Q: The target is the sporulation inhibitor KipI from Rhodobacterales: MSASKSLLHDTAPAEVLALGQTGILVRFGRHASDAATAACLAFNDDVRAAAFSGVTDVVPSLTSVLVQFDPTVTTRATLGAALQPLIDARPTNAQLPAAKRRWHIPVAFGGEHGPQLQDFAEHSGLTQAQIIADAQATDLRVLAIGFAPGQPYLGYLPDTWQVPRQRELTPQVPAGAIVTAVRQMVLFCNASTTGWRQIAQTGFRPFLRERSEAFVLQQGDALRLHQVSDSEYRALIAQNNDGLGGARLEVLT

The starting binder is a nanobody: EVQLLESGGGEVQPGGSLRLSCAASGFTFYYVAESWYRQAPGKQREWVSTITSNGRTHYAESVKGRFTISRDNAKNTLYLQMSSLRAEDTAVYYCARELEIVFPPSAPPLEVWGQGTLVTVKP

Folding the sequences together gives this model.
């Protein structure tokens, strides 16, 4: 069996690992994959809903979920046994559906719309031009929607985008900010605090309560970013009653 | 069980050199970055250096040109080569590894930390 990530389908059972004295790490894949991420998010929802005694935090990841516990209330063995039925219900071979739709999203890069583009360039070793080219060339997938209504986590960018979060949080990025870390992007639905670097901005609103289709993205959708000039961006925002910011949907076969 | 263990600390004269090591055990996850931090007595923990998983290195201004961060992937070990040491470099040095996982973008990164190793530069 090849060790290449791009050639493997991870069908192994989920792994239950100790992380420190008060953590159980449930791993749904040894390599980043859509299936592992989908399993992680489903498991995260199940554990939160179950409200197990002694659980103090549940932290999902690309391939794993960390369940933290209070050792005065439960033990790793007891909690592990309680988690096992939920783990068993979420096999590691779960997959994102094939993309049936692609959204084409106008974005403004850099400047006031991406004030951390140069900082990201320095940390990645890419030029700003390379970053913009990579972002536009990538057929991003909606890996997950969460942590705010309709808010997408997008990936994956090339390996050169393996850049950690900032150590300090940016107090606020605007609604529509496109931020990046760890080969992913998030498109913020609302003004937010973040440790991810804002490299672009869009008028596209994945959630808009007033719109007849309030949520326009689905897990597994594809997105393509298209650079617009600052003047084009301003024109799109001036006419943004539908909250699409000039975005267009392409139906795929 | 995932653990990080620092070693290589000790006493050294001003101008001297030390190499710190941080061995990772039980570690089977991808990581985004590995870092060194330090905490002098009575001070806040401060960042020293980072190496990202793609090999790029970054340094605090106070240590540029004197410290070199590196990694041996075969040994799953992070290093900090310290030279031209000064009294103000006296601190407990910690390694940390940021895991490659999906977090709320408003949350701090999930990191695994070592227990620390003491470096003393004699006055």
């Amino acid at each position: 069996m090849s060790a290449s990530k791009s050639l493997l389908h991870d069908t192994a059972p989920a792994e239950v690992l100790a992380l420190g004295q008060t953590g159980i790490l449930v791993r749904f894949g040894r390599h980043a994959s859509d299936a592992a991420t989908a399993a992680c998010l489903a498991f995260n929802d199940d554990v939160r809903a179950a409200a197990f005694s002694g659980v103090t935090d549940v932290v999902p990841s690309l391939t794993s979920v960390l369940v933290q516990f209070d050792p005065t209330v439960t033990t790793r063995a007891t909690l592990g046994a309680a988690l096992q039925p939920l783990i068993d219900a979420r096999p590691t071979n779960a997959q994102l559906p094939a993309a049936k739709r692609r959204w084409h999203i106008p974005v403004a890069f850099g400047g006031e719309h991406g004030p951390q583009l140069q900082d990201f360039a320095e940390h990645s070793g890419l030029t700003q031009a390379q970053i913009i080219a990579d972002a536009q060339a990538t057929d991003l997938r909606v890996l997950a929607i969460g942590f705010a209504p309709g808010q997408p986590y997008l990936g994956y960018l090339p390996d050169t985008w393996q850049v950690p979060r900032q150590r300090e949080l940016t107090p606020q990025v605007p609604a529509g900010a496109i931020v990046t870390a760890v080969r992913q992007m998030v498109l913020f639905c609302n003004a937010s605090t973040t440790g991810w670097r804002q490299i672009a901005q869009t008028g596209f609103r994945p959630f808009l309560r007033e719109r007849s289709e309030a949520f326009v993205l689905q897990q597994g959708d594809a997105l393509r970013l298209h650079q617009v000039s600052d003047s084009e961006y301003r024109a799109l925002i001036a006419q943004n009653n539908d909250g699409l910011g000039g975005a267009r949907l392409e139906v795929l076969t | 069980e995932v653990q990080l263990l620092e070693s290589g600390g000790g006493e050294v004269q001003p101008g001297g050199s030390l190499r710190l090591s941080c061995a990772a055990s039980g570690f089977t996850f991808y990581y985004v970055a590995e870092s060194w931090y330090r905490q002098a007595p009575g001070k806040q923990r401060e960042w020293v250096s980072t190496i990202t998983s793609n090999g790029r290195t970054h340094y605090a201004e106070s240590v540029k040109g004197r410290f070199t961060i590196s990694r041996d992937n075969a040994k799953n070990t992070l290093y900090l080569q310290m030279s031209s040491l000064r009294a103000e470099d006296t601190a407990v040095y910690y390694c940390a590894r940021e895991l490659e996982i999906v977090f709320p973008p408003s949350a701090p990164p999930l990191e695994v930390w070592g227990q620390g190793t003491l470096v003393t530069v004699k006055p």

Where is the site?

A: It is mostly KipI loops, including the stretch from Gln162 to Arg167, with some strand and helix residues. Both chains are numbered sequentially, without an antibody scheme. All structures and binding outcomes here are computed predictions, not measurements. The starting nanobody, our incumbent or best design so far, has no reliable pose, so its contacts are unknown.

Q: Does Y30D, in CDR1, sacrifice binding strength?

A: Yes, predicted strength is sacrificed. Aspartate puts a charge in place of a ring, but the pose stays uncertain and offers no explanation.

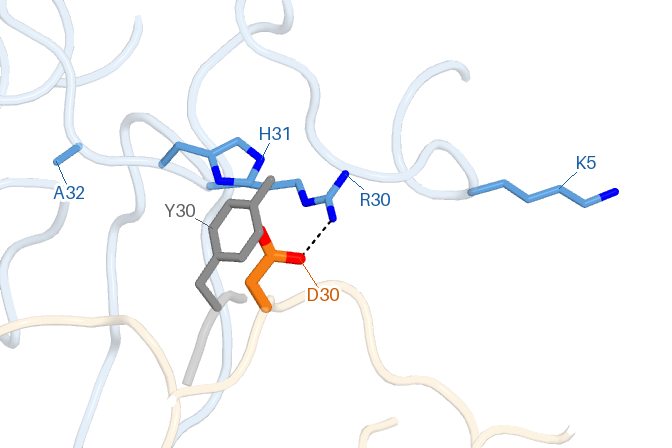
Y30D, with the old side chain gray, the new one orange, and KipI's Lys5, Arg30, His31 and Ala32 blue. Dashes in these pictures mark polar contacts in a single prediction; the text follows the consensus of the predictions, so the two can differ.

Q: Assess whether F29M, also in CDR1, damages binding.

A: It does; modelled binding suffers, again without a dependable pose. Phenylalanine here often supports a nanobody's CDR1, which methionine may do less well.

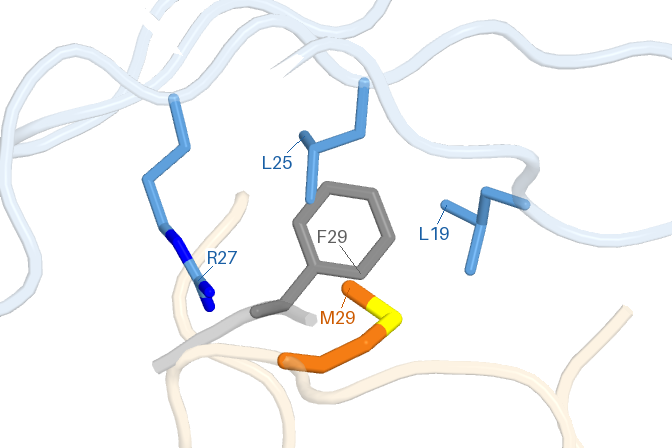
F29M near KipI's Leu19, Leu25 and Arg27, with the old binder overlaid on the new pose.

Q: Would the CDR3 variant P105M bind less well than the incumbent?

A: Yes, it is expected to. Losing proline may loosen the loop, though no contacts can be assigned.

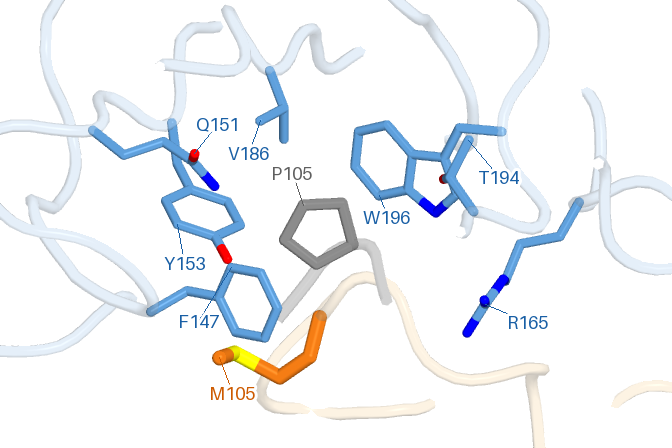
P105M with KipI's Phe147, Tyr153 and Trp196.

Q: Does the neighbouring mutation S106Q sacrifice strength?

A: Yes, predicted strength falls. The longer polar side chain leaves the pose unresolved.

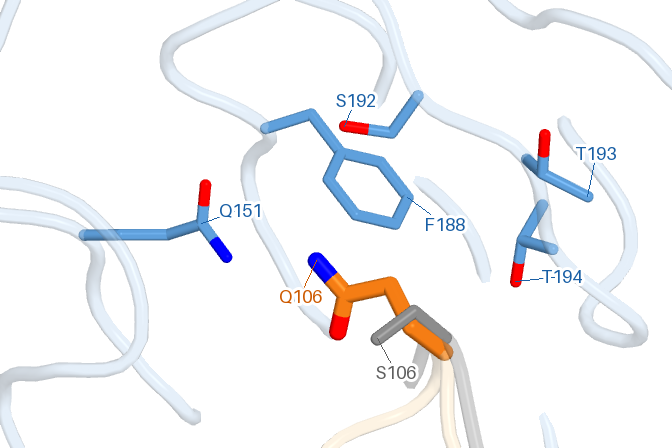
S106Q with KipI's Gln151, Phe188 and Thr193.

Q: Assess whether E100H, which removes a negative charge from CDR3, damages binding.

A: It does; computed binding suffers. The placement is too uncertain to blame the charge.

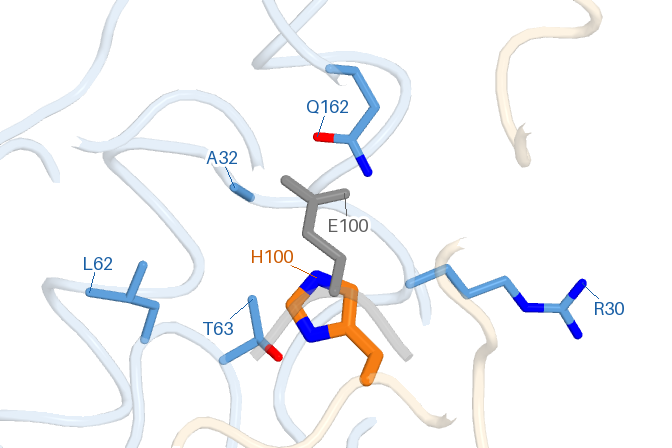
E100H with KipI's Arg30, Ala32 and Leu62.

Q: Back in CDR1, would Y30V bind less well?

A: Yes, less well in the prediction. Hydrophobic valine, like charged aspartate, yields no settled pose.

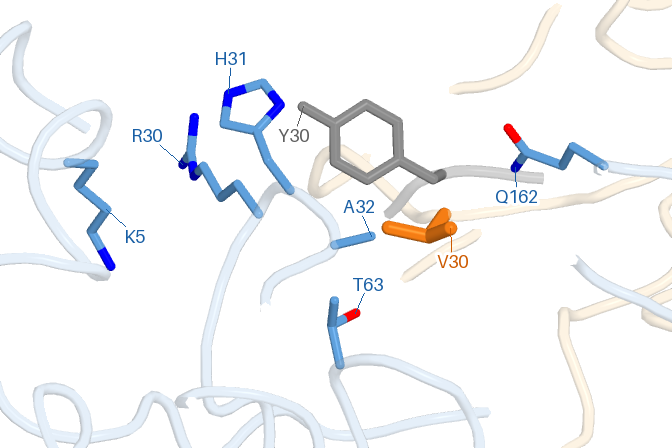
Y30V with KipI's Arg30, His31 and Ala32.

Q: Does P105Y, which puts an aromatic ring in CDR3, sacrifice strength?

A: Yes, modelled strength drops, and the pose remains doubtful. Two different replacements have now lost ground, suggesting that proline's compact, rigid shape matters.

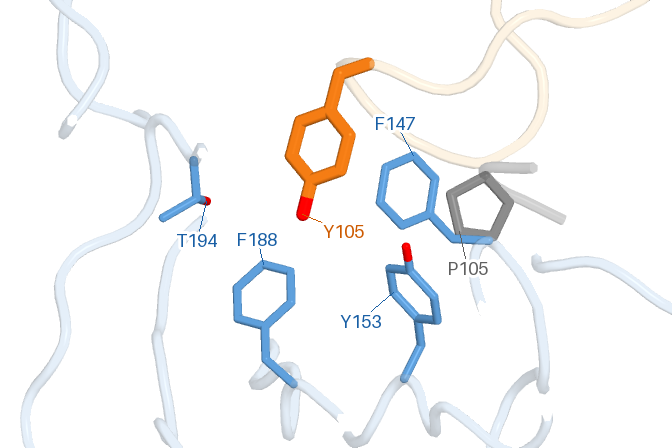
P105Y near KipI's Phe147, Tyr153 and Phe188, with the old binder overlaid on the new pose.

Q: Assess whether R56T, which removes a positive charge from CDR2, damages binding.

A: It does; predicted binding suffers, with no trustworthy contacts to say why. The starting design remains the incumbent.

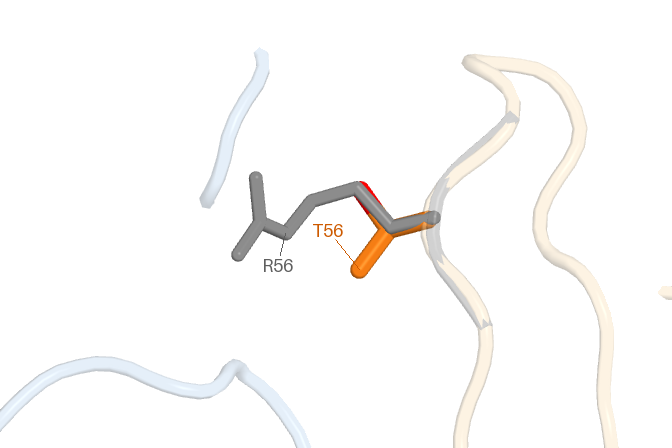
R56T with the old binder overlaid on the new pose and no KipI residue close enough to draw.

Q: Would F103Q, swapping a CDR3 ring for an amide, bind less well?

A: No, it is predicted to bind far better, and it becomes the incumbent. A defined pose appears, with the backbone of Gln103 hydrogen-bonded to KipI's Tyr153. That bond doesn't require glutamine's side chain, so the benefit may be indirect: a flexible polar residue could let the loop settle where phenylalanine cannot fit.

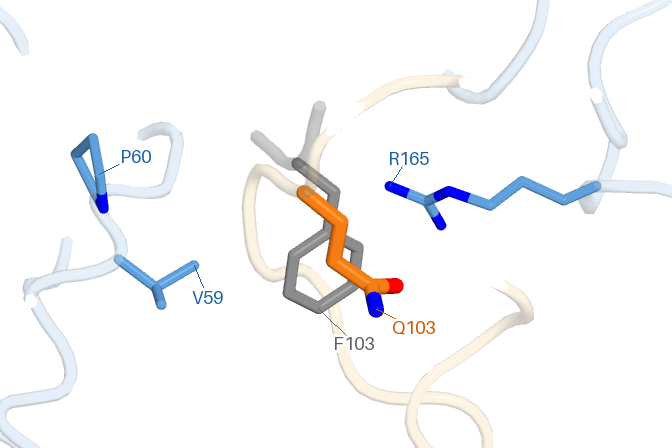
F103Q with KipI's Val59, Pro60 and Arg165.

Q: Leu110 in CDR3 has no consistent contact with KipI. Does L110D sacrifice strength?

A: No, predicted strength is about the same, and the incumbent stays. Aspartate finds no lasting partner either, which may explain the tolerance, although the pose shifts and the binder's Gln103 now rests against KipI's Arg165.

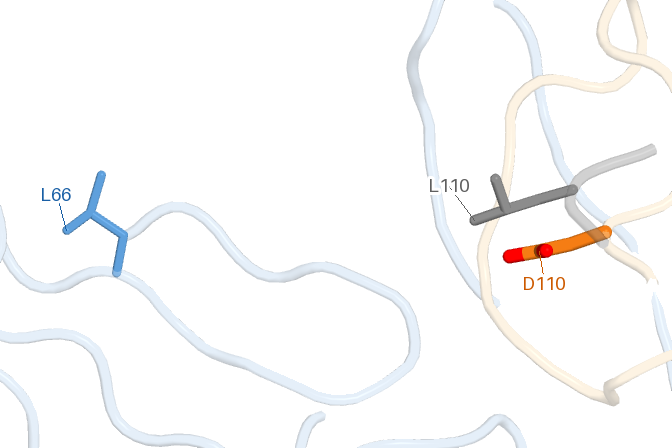
L110D with KipI's Leu66.

Q: The binder's Glu100 only grazes KipI's Ser61, Ser64 and Gln162. Assess whether E100A damages binding.

A: It does; modelled binding suffers. The alanine's backbone hydrogen-bonds to KipI's Ser61, but the binder's Pro109 loses its packing against KipI's Arg167. Since histidine also fares worse, glutamate may help position CDR3 as a whole.

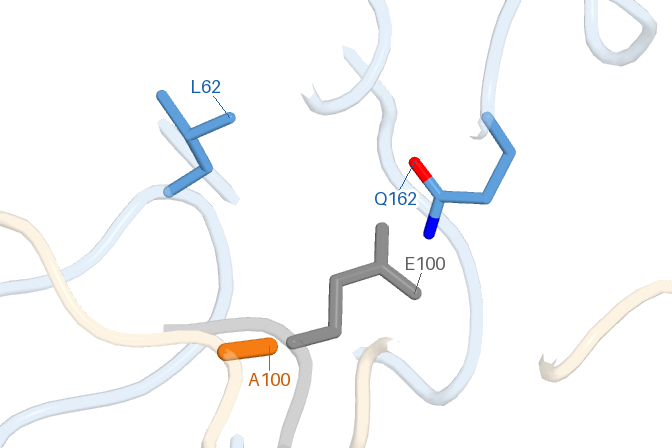
E100A with KipI's Leu62 and Gln162.

Q: Thr52 in CDR2 lies against KipI's Pro164. Would T52Y bind less well?

A: No, it is expected to bind better, and it joins F103Q in the incumbent. Tyrosine keeps that contact, reaches KipI's Val163 and hydrogen-bonds to its His123. The ring probably covers the nonpolar patch while delivering a hydroxyl to the histidine.

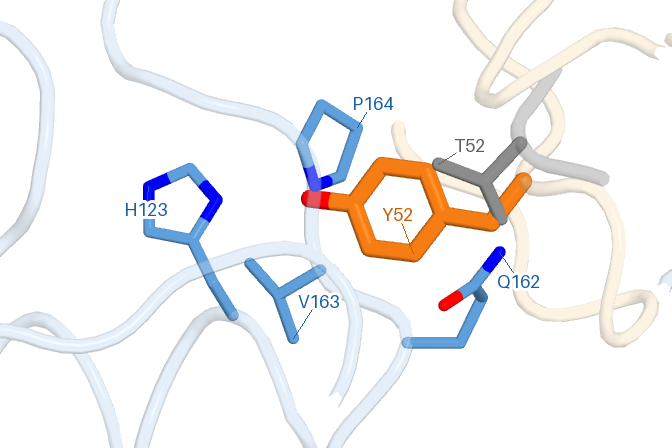
T52Y with KipI's His123, Val163 and Pro164.

Q: Pro109 in CDR3 sits against KipI's Arg167. Does P109Q sacrifice strength?

A: Yes, computed strength is sacrificed. Glutamine leaves that arginine and only brushes KipI's Arg165. The binder's Pro105 also loses contact with KipI's Phe147, while its Tyr30 gains contact with KipI's His9. Proline probably both braces the loop and offers Arg167 a surface to lie on.

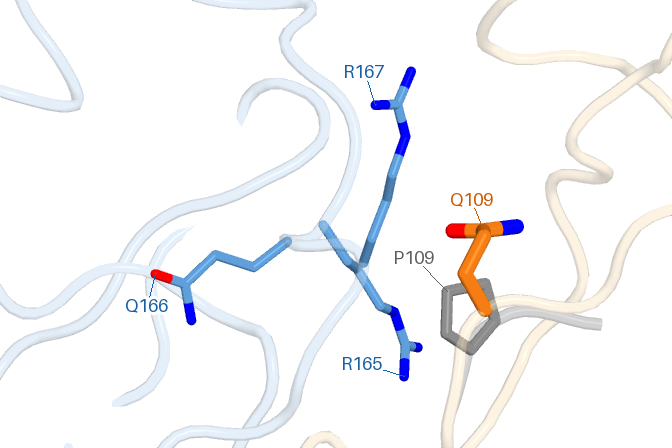
P109Q with KipI's Arg165, Gln166 and Arg167.

Q: The binder's Tyr30 now leans on KipI's Arg30 and His31. Assess whether Y30G damages binding.

A: It doesn't; predicted binding is stable, and the incumbent keeps tyrosine. Glycine makes no persistent contact, so that packing seems dispensable here. The losses with aspartate and valine arise in the starting background, and these contacts don't explain them.

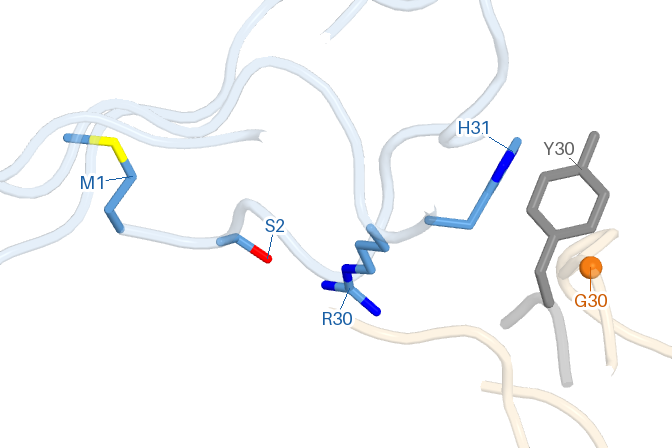
Y30G with KipI's Met1, Ser2, Arg30 and His31.

Q: Asn54 in CDR2 hydrogen-bonds to the backbone of KipI's Asp159 and touches its Gln162. Would N54Y bind less well?

A: Yes, less well in the prediction, despite new contacts. Tyrosine bonds to the backbones of KipI's Ser124 and Thr160 and packs against its Thr160 and Gln162. The binder's Arg56 gains contacts with KipI's Glu122 backbone and Gly125. KipI's Gln162 gains a hydrogen bond with the binder's Glu100 but loses one with its Ser53. The original bonds around the small asparagine may be worth more than their replacements.

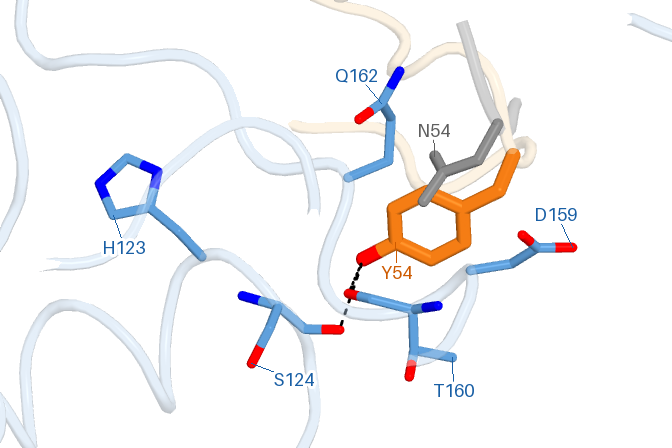
N54Y with KipI's Ser124, Asp159, Thr160 and Gln162.

Q: Pro104 in CDR3 contacts KipI's Phe147, and its backbone bonds to KipI's Arg165. Does P104Q sacrifice strength?

A: No, predicted strength is preserved, though this round leaves the incumbent unchanged. Glutamine keeps both interactions, which probably explains the tolerance. The binder's Ser106 gains a bond to the backbone of KipI's Thr193, while its Tyr37 and Pro105 lose packing against KipI's Arg167 and Phe147, respectively.

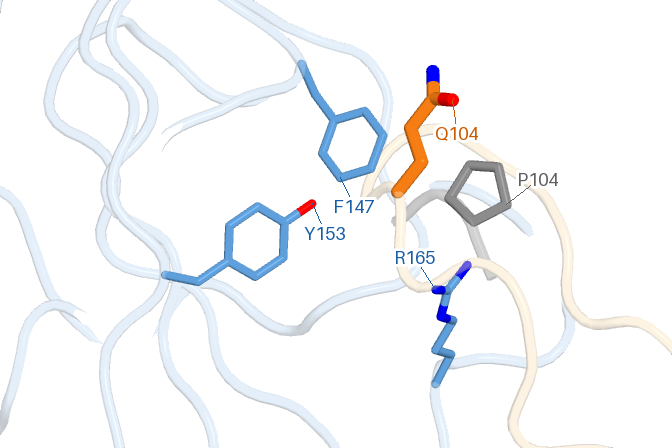
P104Q with KipI's Phe147, Tyr153 and Arg165.

Q: The binder's Tyr52 bonds to KipI's His123 and covers its Val163 and Pro164. Assess whether Y52W damages binding.

A: It does; modelled binding suffers greatly. Tryptophan touches all three residues but lacks the hydrogen bond. The binder's Asn54 also loses its bond to KipI's Asp159, and its His58 loses both bonding and packing with KipI's His123. The larger ring probably disrupts the surrounding CDR2 network.

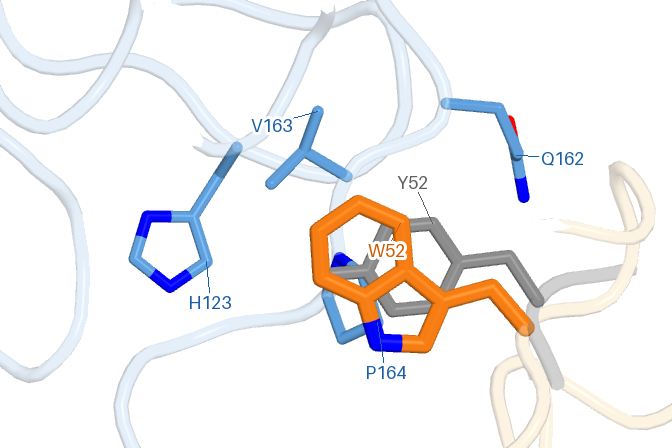
Y52W with KipI's His123, Val163 and Pro164.

Q: Which design is best overall?

A: F103Q/T52Y, which is predicted to bind far better than the start, with moderate confidence in its interface. Its sequence is: EVQLLESGGGEVQPGGSLRLSCAASGFTFYYVAESWYRQAPGKQREWVSTIYSNGRTHYAESVKGRFTISRDNAKNTLYLQMSSLRAEDTAVYYCARELEIVQPPSAPPLEVWGQGTLVTVKP

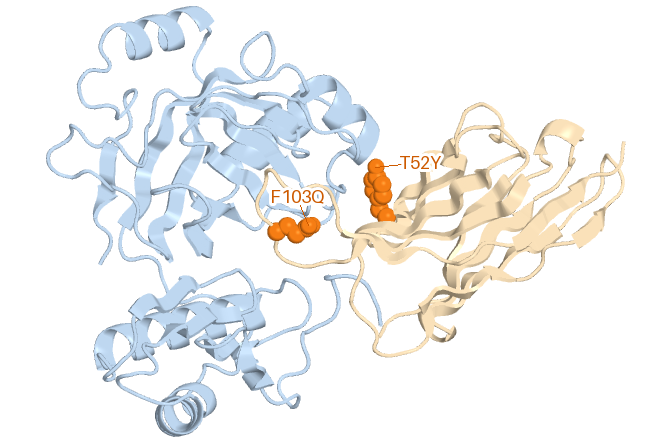
The final complex, with KipI pale blue, the nanobody pale orange and the F103Q/T52Y side chains as orange spheres.

Q: What does KipI want from a binder?

A: The predictions favor a CDR3 that combines backbone hydrogen bonds with compact packing. Position 103 prefers glutamine to phenylalanine, and in the final design it bonds to KipI's Tyr153 and Arg165. The binder's Pro105 nestles among KipI's Phe147, Tyr153, Val186, Phe188 and Trp196, while its Glu100 meets KipI's His31 and Ala32. KipI's Arg167 is held by the binder's Pro109, framework Tyr37 and a salt bridge from Glu111.

In CDR2, they favor a hydroxyl-bearing ring at 52, spanning KipI's His123 and Pro164, and a small amide at 54. They disfavor tryptophan at 52, tyrosine at 54, and the tested replacements of the binder's Glu100, Pro105 and Pro109. The case for keeping its Phe29 and Arg56 rests on uncertain poses. Once the pose is defined, glycine at 30, glutamine at 104 and aspartate at 110 are each tolerated, without predicted gain.